The target is an N-acetyltransferase from Psychromonas, or possibly one domain of it.

Target sequence: MLQLLKAKAYELKKLADFYAVCGYGGTFNSDDTVFYILQDNKLCAVVRIASEQGIPVLRGMQVLPHLRGQHIGKELLKYMMSKLSPNQLPCYCLPHSHLINFYGEAGFVIAEPSNTPEFLIKRKQSYLQQGLKIELMVKN

Starting antibody Fv, with VH and VL each numbered sequentially: VH: QVQLQESGPGLVEPSGTLSLTCAVSGGSGSDYFLATWVRQTPGTGLEWIGEIYSNGITNYNPSLKSRVTISVDKSKNQFSLKLSSVIAADTAAYYCARQELFSEDTLYWGQGTLVTVSS VL: DIQMTQSPSSLSASVGDRVSITCRASQNIYSFLNWYQQKPGKAPKLLINAATYLQSGVPSRVSGSGSGTDFTLTISSLQSEDFATYYCQQDYSKSRTFGQGTKVEIK

Computed backbone of the complex, before any changes:
């Protein structure tokens, strides 16, 4: 039984502990918008929208390793998209290239460089310099 | 219903190694947890020593990091603290704590154990 | 590393008094601030997490406020069970630093 929830401020530290257990190095600011799923009352997936230089950026889509491949991430992404306010659009993400179709099903498209904040373009370039295969996507 | 109990030698010689074990009993705890060691000296109050997550990731107090090792043994439901090269200032009450993660369980504490560093 | 400074280090008060304890972080920790109570010979007890969120079973006379670098624990009308040492702790960083403590003693 899946419960899809928006995090309250006092839950953020426990969600950061979830990232640690997943081996994900991301952190929260208290003004991040965070969504999570409980399966049978147990936390199993987390995602957030950070405000970076005033720009909404989707970050930290994590599902417990033994639950991956069961569409939990897709359900969480759908829920998050249904809860976005107009001021949280356009929203950007920088997924690994093999996840383009996953985010594409939620309405993300490859971002046009001329319409994309420069700090995100530089971030993609930094990831590519590290040997990572990253795309820059946007939902309008 | 979850209970934690510290154990180990109460007296350690200077330059030796302080070694403590925290045994966890009771409850059907999560496979996901955060285990913590804290100490308290009469003059300094509470000092966080470090922590270990159920997946083995550790974080240590920077002032102790060169001397501290925290480990977990899931098969025995125990976690441990080793502090090497001890000095008199390491004399303290040592507490273990455990937080069950991803459930609504509370933070559980041991009773504390005094370790004295003396020749 | 994030330093946590509590003030005062001790105070004397009577039952019914209002007391406030302050805690200052050396850098912005947002609202990642916990308050603990500890009585002699006992393990610490978590009172408040996330600066203001009262834990289950903690009486409503206990409250927390603040964000960023400056935080306050307030007990609006002291009771006999409130005489203890209080600690703030940041959990924004991976180091989870405690303040030095504030001893609340009976006058």

All structures and outcomes described here are model predictions, and none comes from an experiment.

The first mutant, VL p.Arg96Gln, ranks far lower than the starting design. VL Arg96, in CDR-L3, forms a salt bridge with target Asp17 while lying close to the like charge of target Lys13. With glutamine, the model cannot place the antibody reliably. A neutral amide cannot make the salt bridge, which appears to matter more than the nearby repulsion.

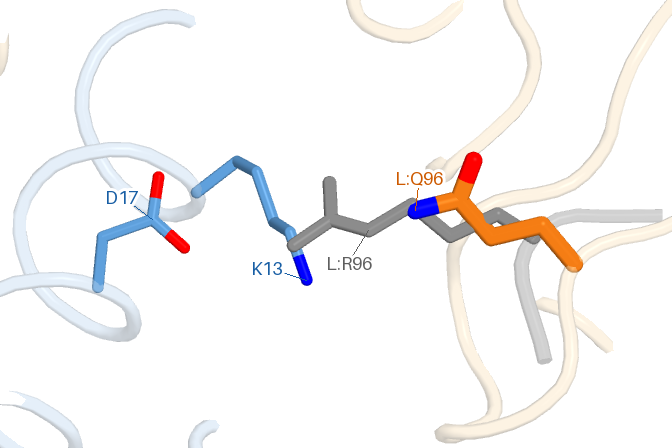
VL p.Arg96Gln overlaid on the earlier pose near target Lys13 and Asp17, with the old side chain gray, the new one orange and target residues blue. Dashes in these pictures mark polar contacts in a single prediction; the description keeps to bonds found in a majority of the models.

With VL p.Tyr53Leu, predicted affinity falls. Both side chains at this CDR-L2 position rest against target Tyr10, but a flat ring may suit that aromatic neighbour better than branched leucine. The mutant also loses the hydrogen bond from VL Asn49 to the Tyr10 backbone, while VL Tyr30 gains contact with target Ser30. The starting design remains the current lead.

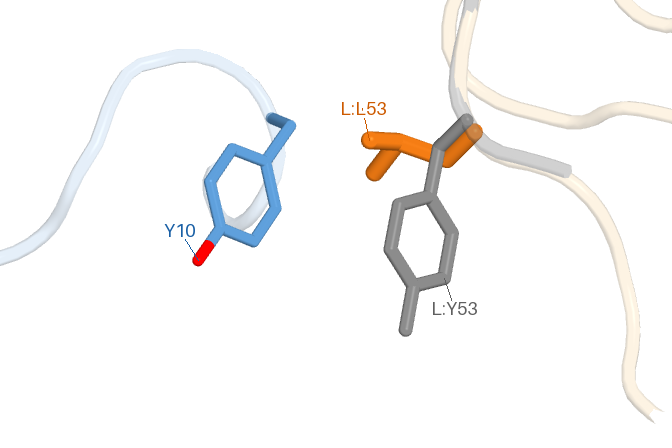
VL p.Tyr53Leu beside target Tyr10, with the old binder overlaid on the new pose.

Combining VH p.Ile57Tyr/p.Leu101His with VL p.Tyr30Thr/p.Asn49Leu gives a mutant that ranks far lower. In the current lead, VH Ile57 grazes target Ala20 and Gly23, VH Leu101 lies against target Asp17, VL Tyr30 meets target Asn29, and VL Asn49 bonds to the target's backbone at Tyr10. No dependable binding arrangement emerges, and the loss cannot be traced to any one mutation.

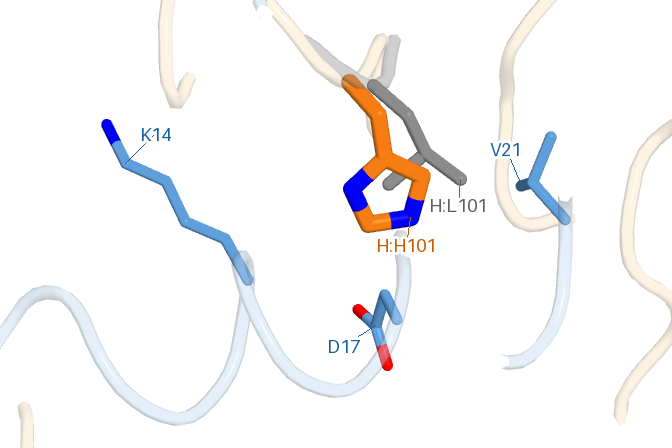
VH p.Leu101His with target Lys14, Asp17 and Val21.

Predicted affinity rises sharply with VH p.Phe102Leu. The CDR-H3 phenylalanine touches target Asp17, Phe18, Val21, Leu43 and Leu64. Leucine gives up Asp17 and Val21 but keeps the other, hydrophobic partners and the backbone-to-backbone hydrogen bond with Leu43, which lies in a strand. VH Leu101 now reaches Val21 and VL Tyr30 touches target Ser30, although VH Tyr32 loses its hydrogen bond to target His66. The smaller side chain probably fits this hydrophobic patch more comfortably. This mutant becomes the current lead.

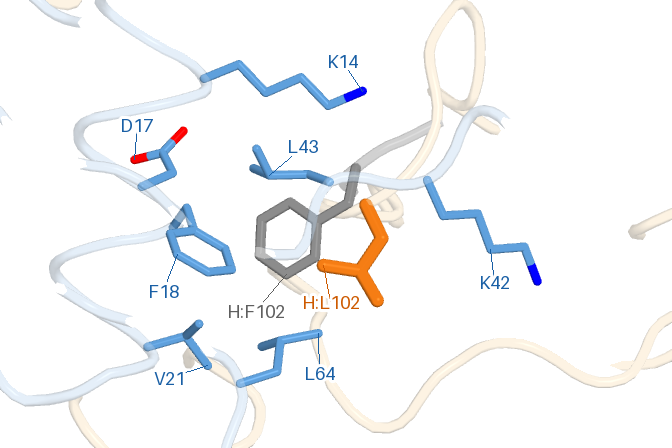
VH p.Phe102Leu among target Lys14, Asp17, Phe18, Val21, Lys42, Leu43 and Leu64.

VH p.Tyr32Phe leaves the ranking about where it was. Without its hydroxyl, the CDR-H1 ring still covers target Val21 and Leu64 and adds Phe18 and Cys22, while VH Leu101 slips off Val21. The hydroxyl seems dispensable on this nonpolar surface, but removing it brings no advantage, so tyrosine stays.

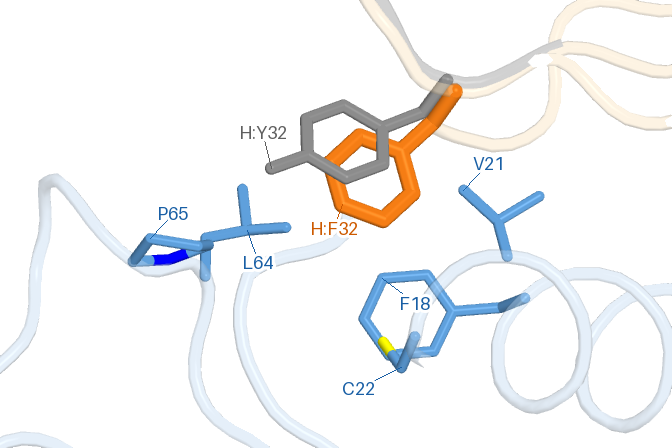
VH p.Tyr32Phe with target Phe18, Val21, Cys22, Leu64 and Pro65.

The mutant VH p.Leu102Ser ranks lower than the current lead. Serine preserves the backbone hydrogen bond and contact with target Leu43, but it no longer reaches target Phe18 or Leu64. Since leucine outranks both serine and phenylalanine, the site seems to prefer a hydrophobic side chain of intermediate size. Leucine is retained.

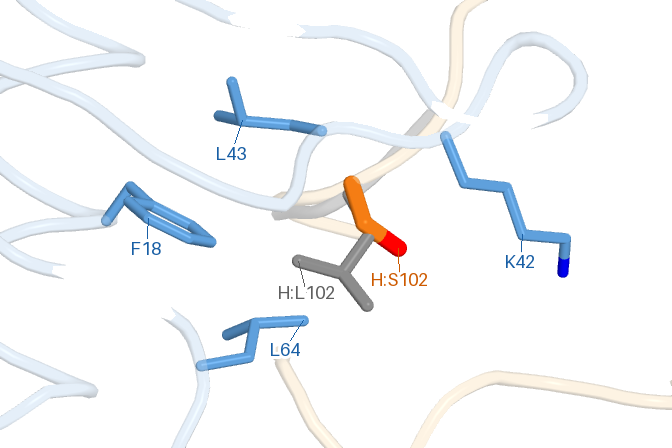
VH p.Leu102Ser with target Phe18, Lys42, Leu43 and Leu64.

For VH p.Tyr53Ala/p.Leu102Arg/p.Ser103Lys together with VL p.Phe32Ser, predicted affinity falls steeply. The mutations remove the VH Tyr53 ring, which lies over target Asp17, Ala20 and Val21 and hydrogen-bonds to Asp17, and the VL Phe32 ring, which contacts target Leu12 and Lys13. They also put a charge at the hydrophobic VH 102 site and a lysine at VH 103, where the backbone bonds to target Lys14. Any of these could contribute, and the complex can no longer be modelled with confidence.

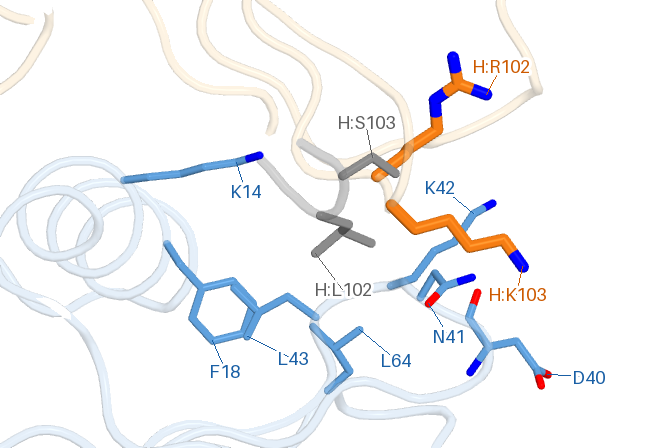
VH p.Leu102Arg/p.Ser103Lys overlaid on the earlier pose near target Lys14, Phe18 and Asp40 to Leu43, along with Leu64.

VL p.Tyr30Gln ranks higher. The CDR-L1 tyrosine simply leans on target Ser30, whereas glutamine hydrogen-bonds to both its side chain and its backbone. A flexible amide, able to donate and accept hydrogen bonds, plausibly suits this polar loop better than a ring. VH Tyr32 also regains its contact and hydrogen bond with target His66. The mutation is carried forward into the current lead.

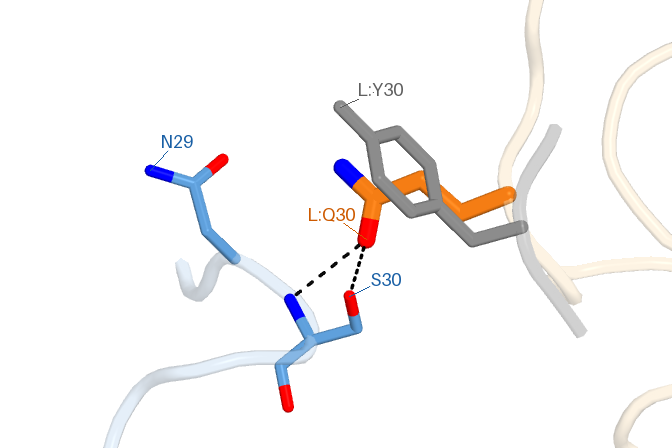
VL p.Tyr30Gln beside target Asn29 and Ser30.

When VH p.Glu100Tyr/p.Leu101Tyr/p.Leu102Trp is paired with VL p.Asp91Ser, the design ranks far lower. VH Glu100 has no consistent partner, but VH Leu101 and Leu102 fit against the target surface formed by Asp17, Phe18, Val21, Leu43 and Leu64. VL Asp91 touches target Lys13 and bonds to it through its own backbone. The mutant has no trustworthy placement. A run of large rings may crowd CDR-H3, though the VL mutation could share the blame.

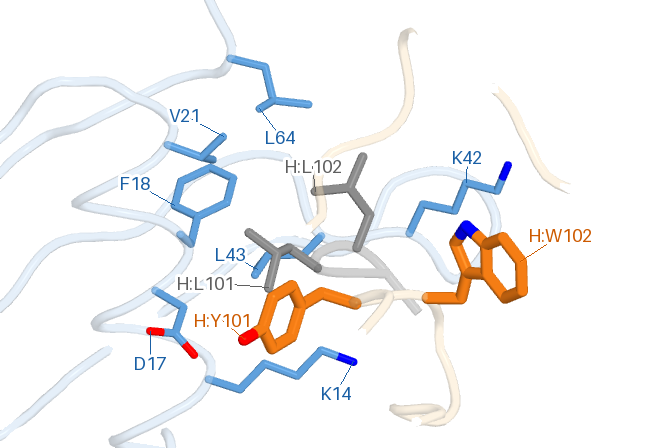
VH p.Leu101Tyr/p.Leu102Trp overlaid on the earlier pose near target Lys14, Asp17, Phe18, Val21, Lys42, Leu43 and Leu64.

With VH p.Leu34Arg/p.Gln99Arg/p.Leu101Ile and VL p.Tyr53His, predicted affinity rises. VH Leu34 in CDR-H1 and VH Gln99 in CDR-H3 only brush target Asp17, whereas each arginine forms a salt bridge with it, and VH Arg99 also lies along target Lys14. VH Ile101 adds target Phe18 to its contacts, and VL His53 keeps a ring against target Tyr10. Elsewhere, VL Gln30 gains a hydrogen bond to target Asn29, VL Phe32 reaches target Ser30, and VL Arg96 is no longer close to target Lys13. Positive charge around Asp17 is an attractive explanation, but no single mutation can be credited. The whole set enters the current lead.

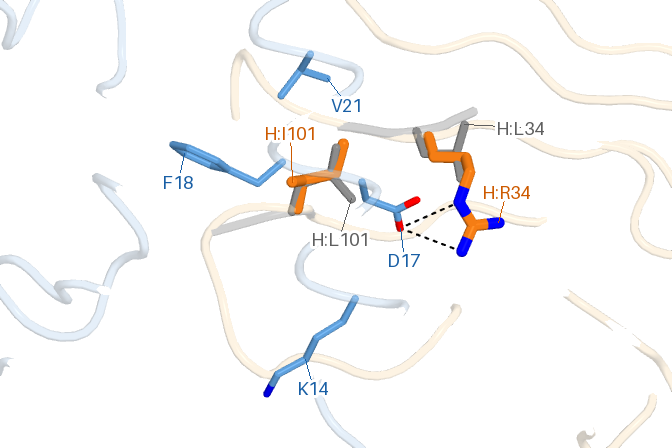
VH p.Leu34Arg/p.Leu101Ile with target Lys14, Asp17, Phe18 and Val21.

Predicted affinity holds roughly steady with VH p.Arg99His. Histidine makes no lasting contact, so the salt bridge to target Asp17 and the contact with target Lys14 disappear, and VL Phe32 leaves target Ser30. The bridge may be redundant when VH Arg34 and VL Arg96 already serve Asp17. The current lead keeps its arginine.

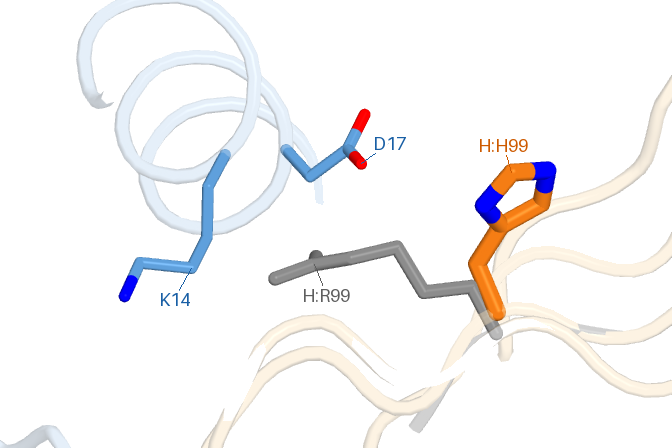
VH p.Arg99His with target Lys14 and Asp17.

VH p.Ile101Thr also ranks about level and is not adopted. Threonine, branched like isoleucine but smaller and more polar, stays on target Asp17 and Val21 and loses Phe18. New contact between VH Leu102 and target Lys42, and a hydrogen bond from the VH Glu104 backbone to target Lys14, may compensate.

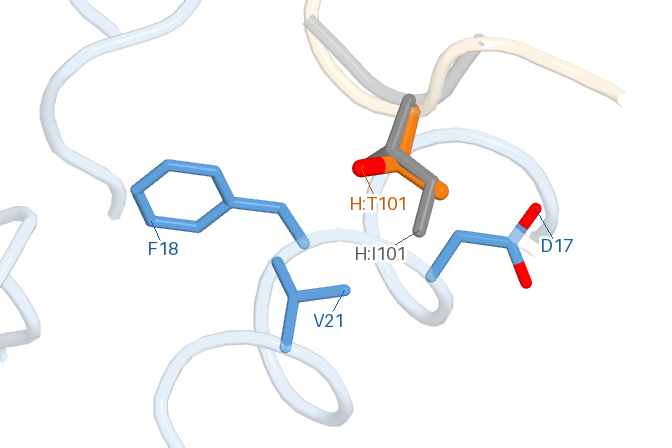
VH p.Ile101Thr with target Asp17, Phe18 and Val21.

The framework mutation VL p.Asn49Asp makes little difference to predicted affinity. Asparagine hydrogen-bonds to the backbone of target Tyr10, while aspartate, which lacks the amide donor, makes only glancing contact. The bond thus seems to contribute little, and its loss may not be what hurt the earlier VL Leu53 mutant. Asparagine remains.

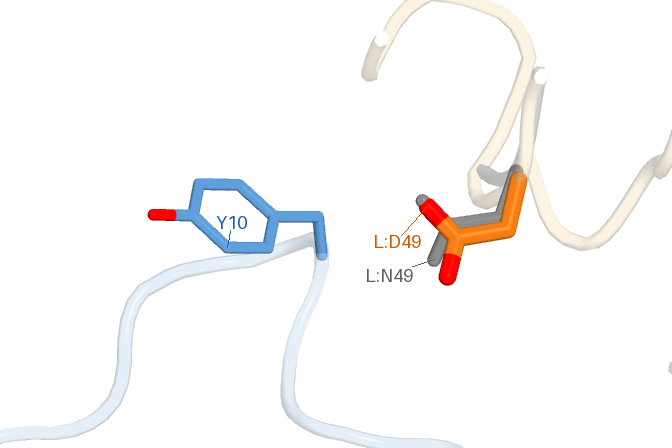
VL p.Asn49Asp beside target Tyr10.

The combination of VH p.Ile101Trp/p.Leu102Met and VL p.Phe32Asp/p.Tyr92Trp ranks far lower. VH Trp101 spreads over target Lys14, Asp17, Val21 and Leu43 and takes over the backbone bond with Leu43. VH Met102 touches only target Lys42, leaving Phe18 and Leu64 without their CDR-H3 contacts. VL Asp32 gains a salt bridge with target Lys13 but loses target Asn29 and Ser30, and the hydrogen bonds from VL Gln30 to that loop vanish. VL Trp92, like tyrosine, scarcely reaches Lys13. The new salt bridge apparently cannot offset the disruption of both regions, although the individual effects cannot be separated.

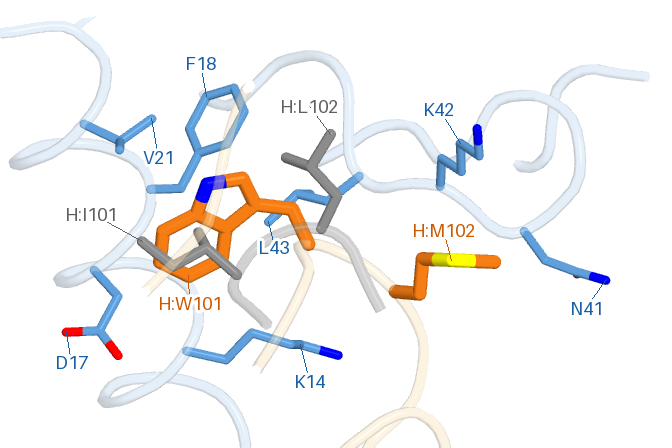
VH p.Ile101Trp/p.Leu102Met with target Lys14, Asp17, Phe18, Val21, Asn41, Lys42 and Leu43.

With VL p.Asp91Glu, the ranking is essentially unchanged. Both acidic CDR-L3 residues lie against target Lys13 and hydrogen-bond to it through their backbone, an interaction that should depend little on side-chain length. Aspartate is kept.

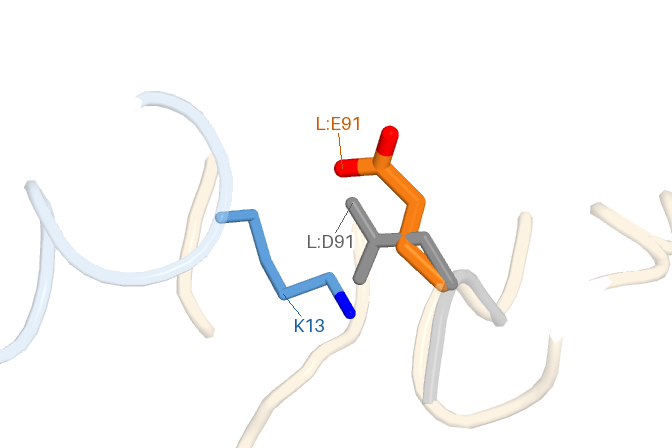
VL p.Asp91Glu beside target Lys13.

Predicted affinity falls a long way for VH p.Tyr32Asp/p.Tyr53Leu with VL p.Ala50Met/p.Asp91Thr. An acid replaces the VH ring on target Val21 and Leu64, and leucine cannot supply the VH Tyr53 hydrogen bond to target Asp17. In VL, a longer side chain replaces the alanine against target Tyr10, and the acid next to target Lys13 is removed. The model finds no convincing complex, so which of these matters most remains open.

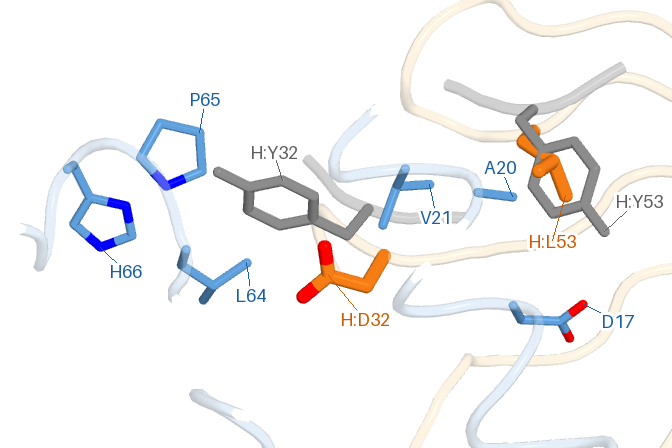
VH p.Tyr32Asp/p.Tyr53Leu overlaid on the earlier pose near target Asp17, Ala20, Val21, Leu64, Pro65 and His66.

VL p.Tyr92Phe ranks alongside the current lead without replacing it. Either ring sits at the fringe of the interface, just skimming target Lys13, so the hydroxyl probably has little to do. A new hydrogen bond from VH Arg99 to the backbone of target Lys14 brings no evident gain.

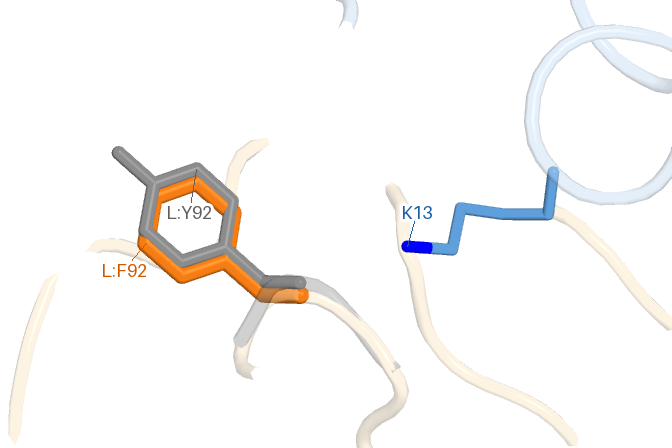
VL p.Tyr92Phe beside target Lys13.

The best design overall carries VH p.Leu34Arg/p.Gln99Arg/p.Leu101Ile/p.Phe102Leu and VL p.Tyr30Gln/p.Tyr53His. It ranks far higher than the starting design, and its interface is predicted with confidence.

Final sequence: VH: QVQLQESGPGLVEPSGTLSLTCAVSGGSGSDYFRATWVRQTPGTGLEWIGEIYSNGITNYNPSLKSRVTISVDKSKNQFSLKLSSVIAADTAAYYCARREILSEDTLYWGQGTLVTVSS VL: DIQMTQSPSSLSASVGDRVSITCRASQNIQSFLNWYQQKPGKAPKLLINAATHLQSGVPSRVSGSGSGTDFTLTISSLQSEDFATYYCQQDYSKSRTFGQGTKVEIK

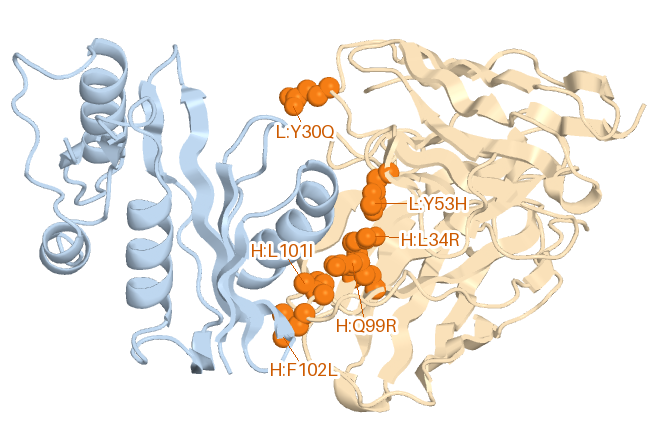
The whole final complex, with the target pale blue, the binder pale orange and side chains that differ from the start shown as orange spheres.

Against this target, the predictions favor a binder that pairs positive charge with helical Asp17 and fits closely to the adjoining hydrophobic surface. Arginine at VL 96 appears important, with VH Arg34 and VH Tyr53 also engaging Asp17, while VH 99 accepts histidine in place of arginine. At VH 102, leucine is the preferred side chain among those tried, covering target Phe18, Leu43 and Leu64 while its backbone pairs with Leu43. Target Val21 is covered by tyrosine or phenylalanine at VH 32, by isoleucine or threonine at VH 101, and by VH Tyr53 and VH Asn55, which bonds to the target's backbone there.

On the VL side, the predictions favor glutamine at position 30 for the target's Asn29–Ser30 loop, with VL Phe32 alongside, and probably an aromatic ring at position 53 against target Tyr10. VL 49, 91 and 92 tolerate conservative changes. The changes they disfavor are neutral glutamine at VL 96, leucine at VL 53, and either enlarging VH Leu102 to phenylalanine or shrinking it to serine. With less certainty, because these mutations came only in groups, they also argue against bulky rings at VH 101, a charge at VH 102, and removing the aromatic side chains at VH 32, VH 53 and VL 32.